Interviewer: The target is a response regulator receiver domain-containing protein from Pedobacter.

Target sequence: MTNIPIATEKRKLLIFEDEDSMQTILTEVLISDRFQVEFVSKEAIGETNSSEPELILLDHSTAPLSHAENLCEKIKSSFPTTPLIVLSAYPLNNFCNYANHMDLFIAKPFDLNHFLSSIESCLTKG

Starting minibinder: SPKERLHEKLTPKEYRWMKRIVRKFYKKWRKNPKVSFEQFLKNTGRPFATFGFNLDSDEIIELIQ

Folding the sequences together gives this model.
Amino acid sequence: MTNIPIATEKRKLLIFEDEDSMQTILTEVLISDRFQVEFVSKEAIGETNSSEPELILLDHSTAPLSHAENLCEKIKSSFPTTPLIVLSAYPLNNFCNYANHMDLFIAKPFDLNHFLSSIESCLTKG
Amino acid sequence: SPKERLHEKLTPKEYRWMKRIVRKFYKKWRKNPKVSFEQFLKNTGRPFATFGFNLDSDEIIELIQ
């Protein structure tokens, strides 16, 4: 006799990250029966063919701040009700002009457990 | 004073994550090794600094064994 577990649909995470090494790390950290992760190029922001994500991560690793503002606006235009987490090595004060376009800011370096709990918190907010 | 061991720096969960990550980079490096693995990982080590981990050569060797 085998117990058939009740299937739960994985929570879909859309991640804008272009650096291969960071994709590798995020994949290993987010390996779970609970998450389905899709990596998309930052250049594809504004092209809305992704299935409905439940949470979006934007890794702002290098670009000028004005570029980051545009990316957040484009993401919110395409996914207006989806929580947006911004990851950045730059301090939050650099992003004050578009704080209304993100739901959470996580500064690098960050604790992996805090990162995961932040994702869970965003997913449980209605 | 003695150097803190990797198991003392990391929780068991963090250790398992770091081991999987370093081994995945090791597999990538083996496909086209142009420099030593330590140098390769140092060149790509910015992601580890993202999580506040600075690994030295002995720690890297431990994780790939």

All structures and binding outcomes here are predictions, not measurements. What does the binder mutation K13E do in the first trial?

Designer: Predicted binding is essentially unchanged, so the starting design stays. K13 only grazes target L116, and glutamate finds no lasting partner. Binder R46 also loses its salt bridge to target E19, at no apparent cost.

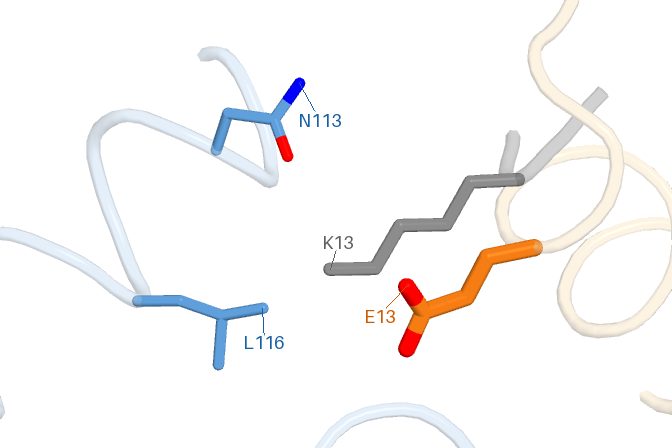
K13E near target N113 and L116, with the old side chain gray, the new one orange and target residues blue. These views use one predicted model apiece and draw its polar contacts as dashes; some don't hold up in repeat predictions, and the text doesn't count them.

Interviewer: What about W17L?

Designer: It is predicted to bind more tightly and becomes the best design so far. On the binder's second helix, tryptophan lies against target V29, L112 and L116. Leucine keeps the first two and trades L116 for E28, so a smaller hydrophobic side chain may fit this patch better.

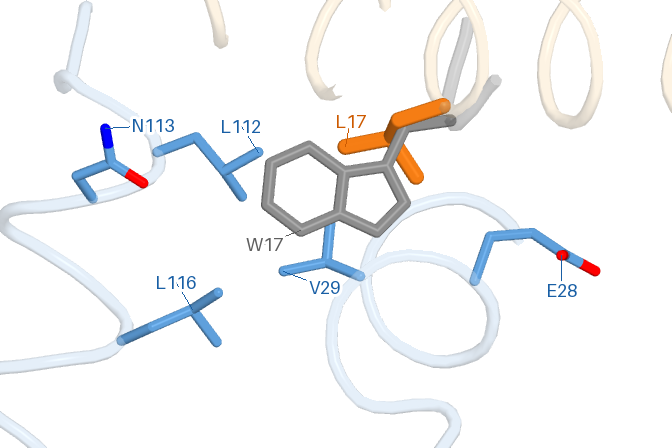
W17L with target E28, V29, L112, N113 and L116.

Interviewer: With L17 in place, how does K13H+R20N fare?

Designer: Predicted affinity is about the same, and neither mutation is kept. Position 13 gives up only glancing contacts. R20 has a salt bridge to target E28 and a hydrogen bond to its backbone, whereas asparagine hardly reaches that residue.

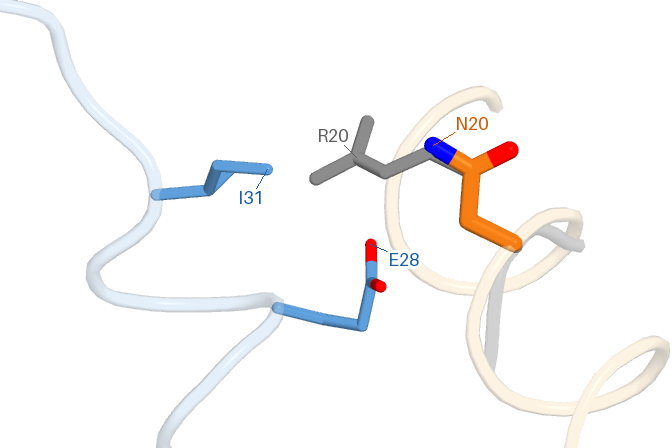
R20N with target E28 and I31.

Interviewer: And R20Q alone?

Designer: Predicted affinity is far lower. Glutamine also gives up both links to target E28. Since the asparagine variant tolerates that loss, these contacts don't explain the difference.

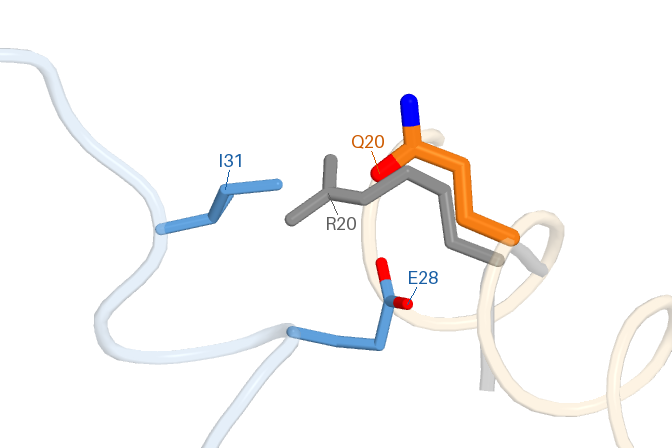
R20Q with target E28 and I31.

Interviewer: What happens with F51V+G52W?

Designer: It is expected to be a weaker binder. F51, on the third helix, rests against target I25, V29 and F110. Neither valine nor the tryptophan in the adjoining loop holds a contact. The binder shifts, bringing its F48 onto target L112 and its F53 onto target P109.

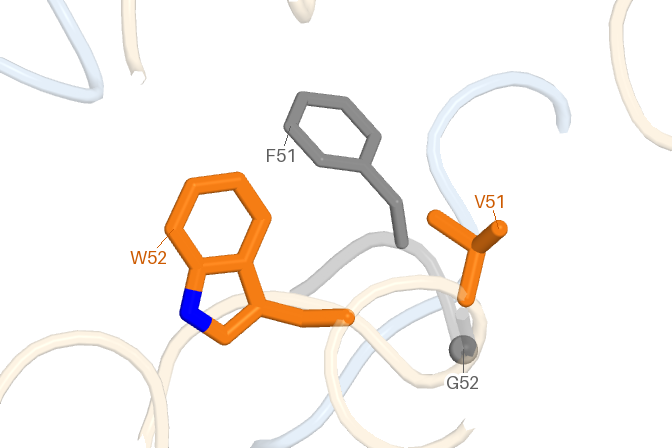
F51V+G52W, with the old binder laid onto the new pose.

Interviewer: How about L17F+K24R?

Designer: Predicted binding is greatly reduced. Phenylalanine keeps target L112 but loses E28 and V29. Arginine preserves the salt bridge to target E28 but loses the packing against T24. Either mutation could be responsible.

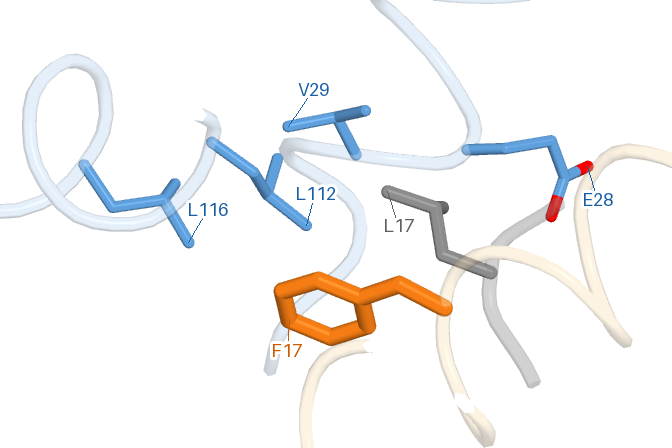
L17F with target E28, V29, L112 and L116.

Interviewer: What does E14G+F51V give?

Designer: It is predicted to bind much more weakly. Glycine removes a negative charge close to target D111, but may also destabilize the second helix. Valine touches target F110 and L112 while losing I25 and V29.

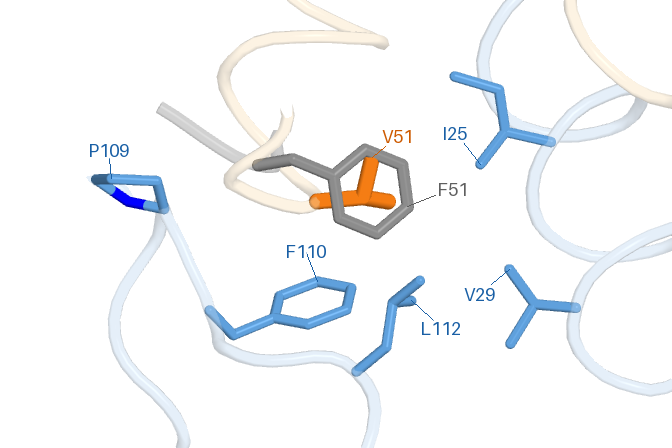
F51V with target I25, V29, P109, F110 and L112.

Interviewer: And R20K+I21R?

Designer: Predicted affinity is much lower, and the binder cannot be placed reliably. I21 normally sits against target I25 and E28. A charge beside the nonpolar I25 may be costly, though R20's links to the target are also at stake.

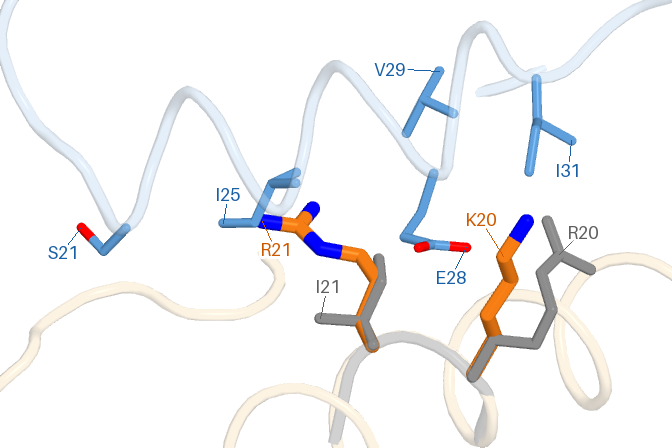
R20K+I21R laid onto the earlier pose, with target S21, I25, E28, V29 and I31.

Interviewer: What does L17M do?

Designer: Predicted binding is reduced. Methionine meets target E28, V29 and L112 just as leucine does, so those contacts offer no explanation. Its more flexible chain may cost more to hold still.

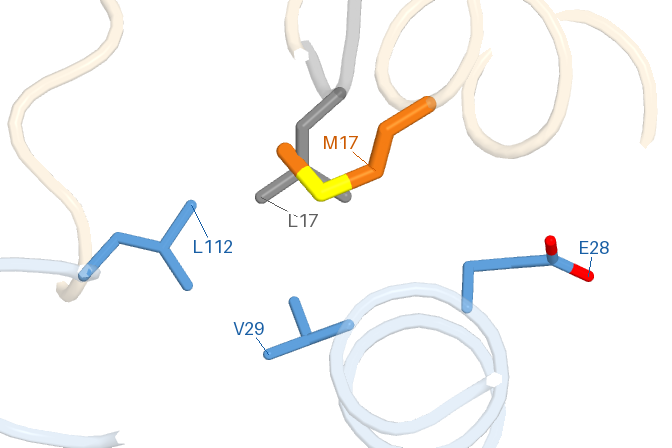
L17M with target E28, V29 and L112.

Interviewer: How does the F25Y+K28Q trial go?

Designer: This is expected to be a far weaker binder, with no dependable structure for the complex. On the second helix, F25 covers target S21, T24 and I25, while K28 forms a salt bridge with target D20 and a hydrogen bond with T24. The added hydroxyl or the lost charge could be to blame.

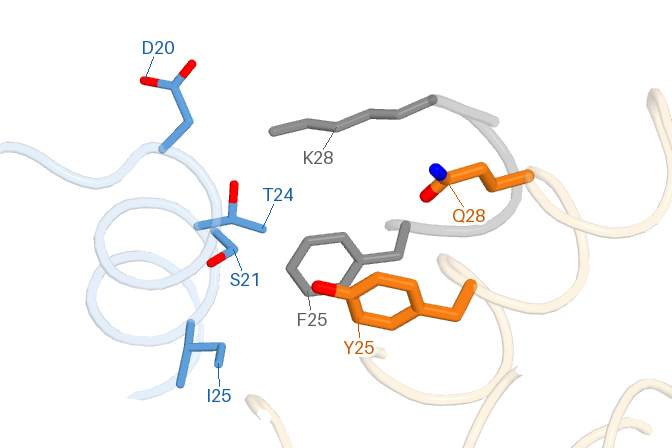
F25Y+K28Q with target D20, S21, T24 and I25.

Interviewer: And F51Y?

Designer: It is predicted to bind more weakly. Tyrosine retains target I25, V29 and F110 and even adds M22. Its polar hydroxyl may be poorly suited to such hydrophobic surroundings.

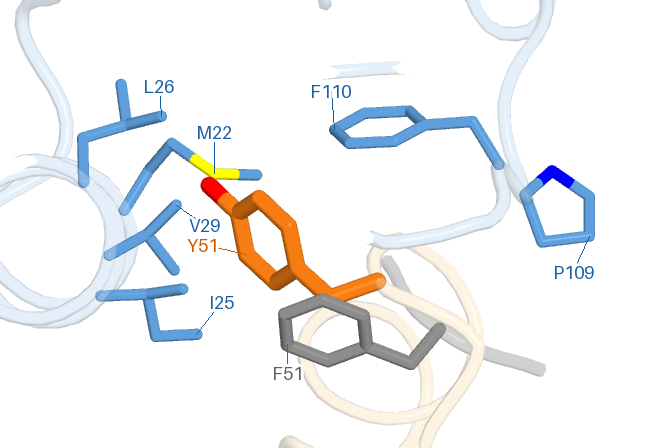
F51Y with target M22, I25, L26, V29, P109 and F110.

Interviewer: What about T44N+F51V?

Designer: Predicted affinity is lower. Position 44, on the third helix, gains a backbone hydrogen bond to target S21, but valine keeps only F110 of phenylalanine's target partners. The lost packing plausibly outweighs the new bond.

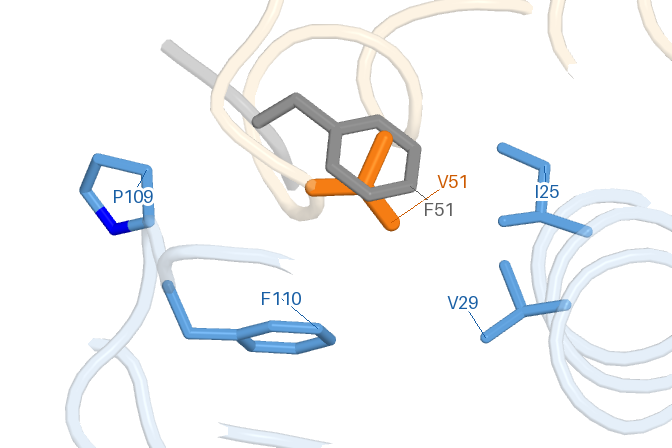
F51V with target I25, V29, P109 and F110.

Interviewer: How does F25G+F51D do?

Designer: Predicted binding is sharply reduced, and the binder's placement becomes uncertain. Both rings normally touch target I25. Removing one and replacing the other with a charge probably strips away much of the hydrophobic contact.

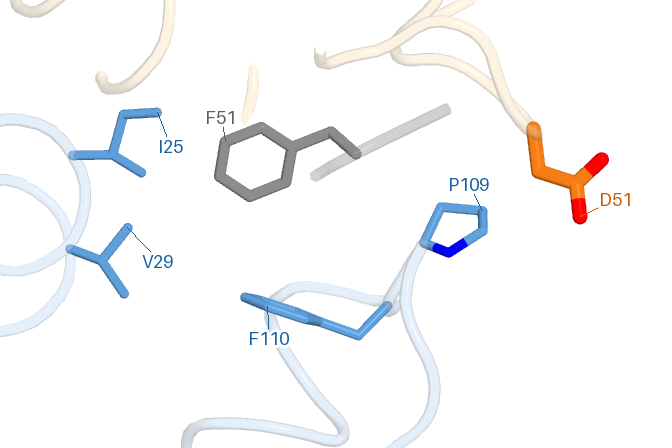
F51D laid onto the earlier pose, with target I25, V29, P109 and F110.

Interviewer: And L17K+F51V?

Designer: A much weaker binder is expected, and its contacts cannot be assigned with confidence. L17 and F51 both lean on target V29, a nonpolar spot that a charged lysine and a short valine may cover poorly.

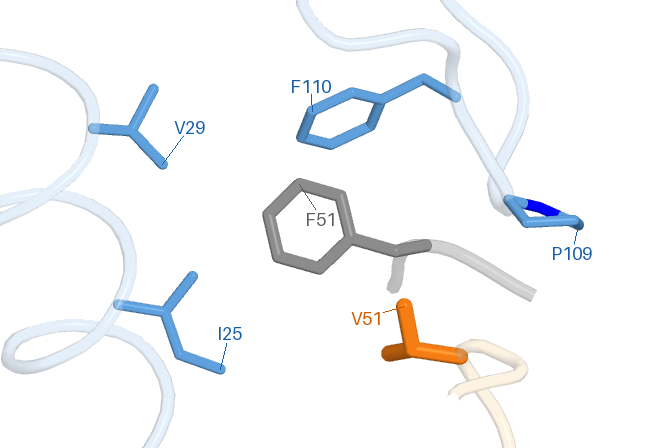
F51V laid onto the earlier pose, with target I25, V29, P109 and F110.

Interviewer: What comes of R46K+F51D?

Designer: It is predicted to bind more weakly. R46 only brushes target E19, so F51 has more to lose, and neither replacement holds a contact. The binder shifts and its T50 loses a backbone hydrogen bond with target F110. Binder F48 moves onto target F110 and L112, perhaps compensating in part.

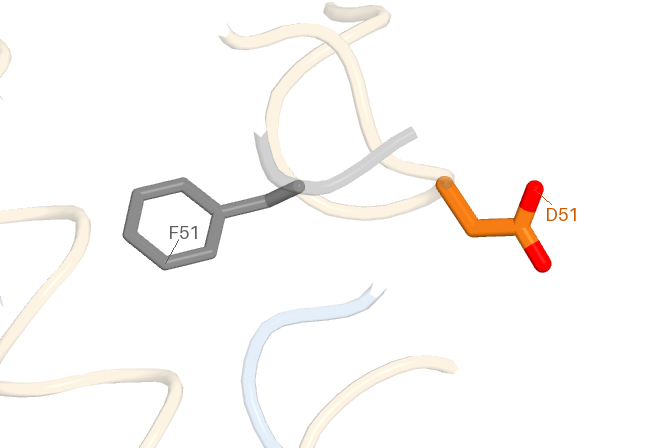
F51D, with the old binder laid onto the new pose.

Interviewer: What about L17S?

Designer: Predicted affinity is far lower, with no trustworthy binding arrangement. Serine is probably too small and polar to replace leucine against target E28, V29 and L112. The best design so far still carries only W17L.

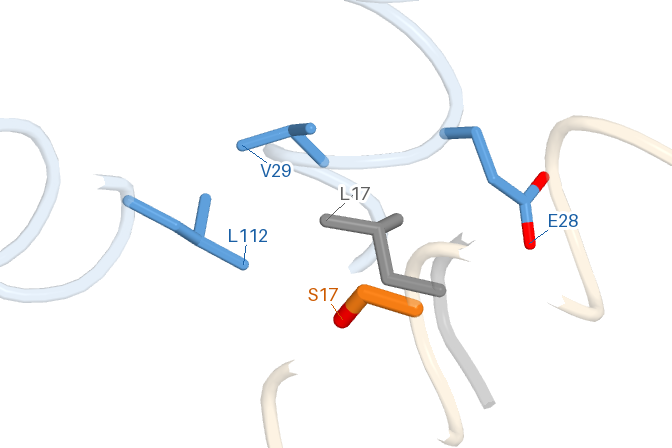
L17S with target E28, V29 and L112.

Interviewer: How does F25L+G52F fare?

Designer: Predicted binding is improved, and both mutations are kept. Leucine retains target S21, T24 and I25. Where glycine merely skims target P109, F52 lies against I25 as the binder shifts. Binder K28 gains packing against target D20 and T24 but loses its hydrogen bond, and binder E14 no longer sits near target D111. The added hydrophobic contact may help, though neither mutation is tested alone.

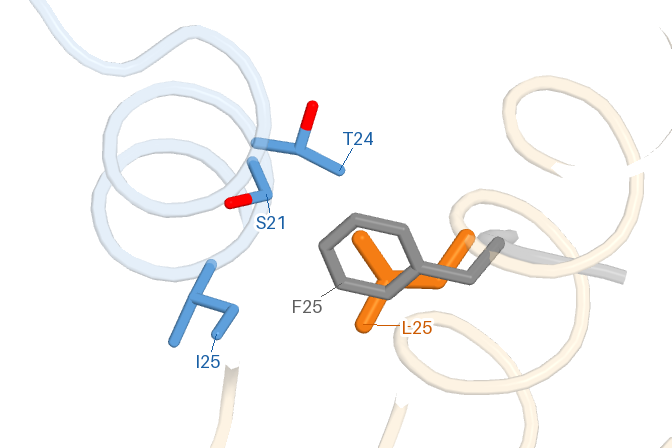
F25L with target S21, T24 and I25.

Interviewer: From there, what does P47K+F48L do?

Designer: Predicted affinity is higher, making this the best design so far. On the third helix, proline touches target M22 and K108 and shares a backbone hydrogen bond with F110. Lysine instead lies along target S21, M22 and I25 and forms a salt bridge with E19. F48 covers target M22, I25, F110 and L112, whereas leucine only grazes I25. The binder shifts again, and its T50 takes over the backbone bond with target F110. The salt bridge may contribute, but the two mutations' effects cannot be separated.

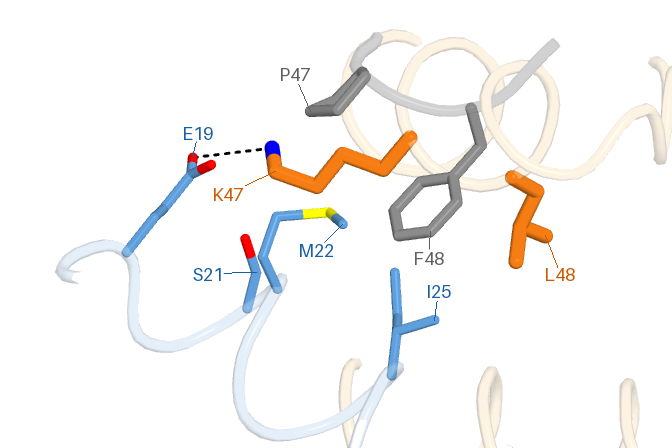
P47K+F48L with target E19, S21, M22 and I25, the old binder laid onto the new pose.

Interviewer: And F53K on that design?

Designer: It is predicted to bind far more weakly and is not kept. F53, in the loop after the third helix, rests on target L112, while lysine finds no stable partner. The binder moves, and its L25 loses target I25. The ring probably serves as a hydrophobic anchor.

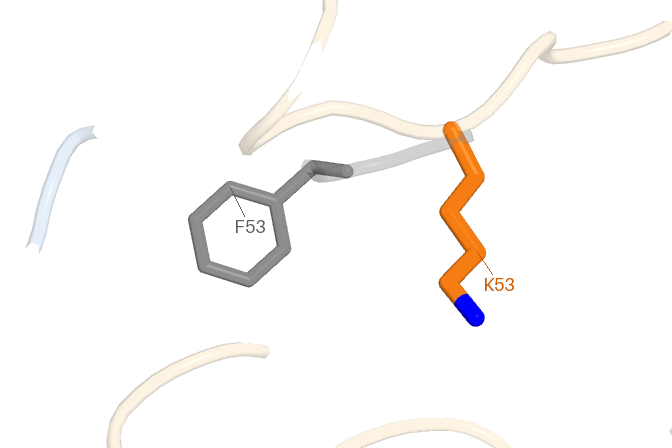
F53K, with the old binder laid onto the new pose.

Interviewer: Which design ranks highest overall?

Designer: The one carrying W17L+F25L+P47K+F48L+G52F. It is expected to be a much stronger binder than the start, and its interface is modelled with confidence.

Its sequence: SPKERLHEKLTPKEYRLMKRIVRKLYKKWRKNPKVSFEQFLKNTGRKLATFFFNLDSDEIIELIQ

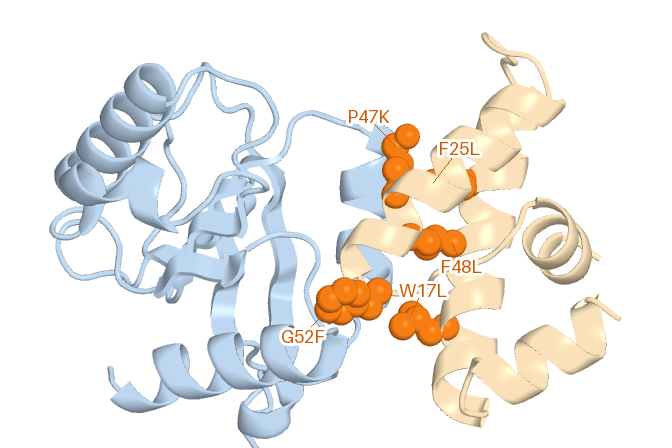
The final complex, with the target pale blue, the binder pale orange and side chains that differ from the start as orange spheres.

Interviewer: What does this target want from a binder?

Designer: The predictions favor hydrophobic coverage of the target helix bearing M22, I25 and V29, supplied by binder L17, I21, L25 and F51. Leucine does best among the residues tried at 17, and phenylalanine at 51. Alongside, binder F52 covers target P109 to D111, binder F53 meets L112, and binder T50 pairs its backbone with that of F110.

Around this patch, they favor positive side chains facing the target's acids: binder R20 and K24 at E28, K28 at D20, and K47 at E19, although the evidence for R20 is mixed.

They argue against serine at binder position 17, glutamine at 20, tyrosine at 51 and lysine at 53. Paired mutations also suggest, less certainly, avoiding charges at 17, 21 and 51, glycine at 25 and valine at 51.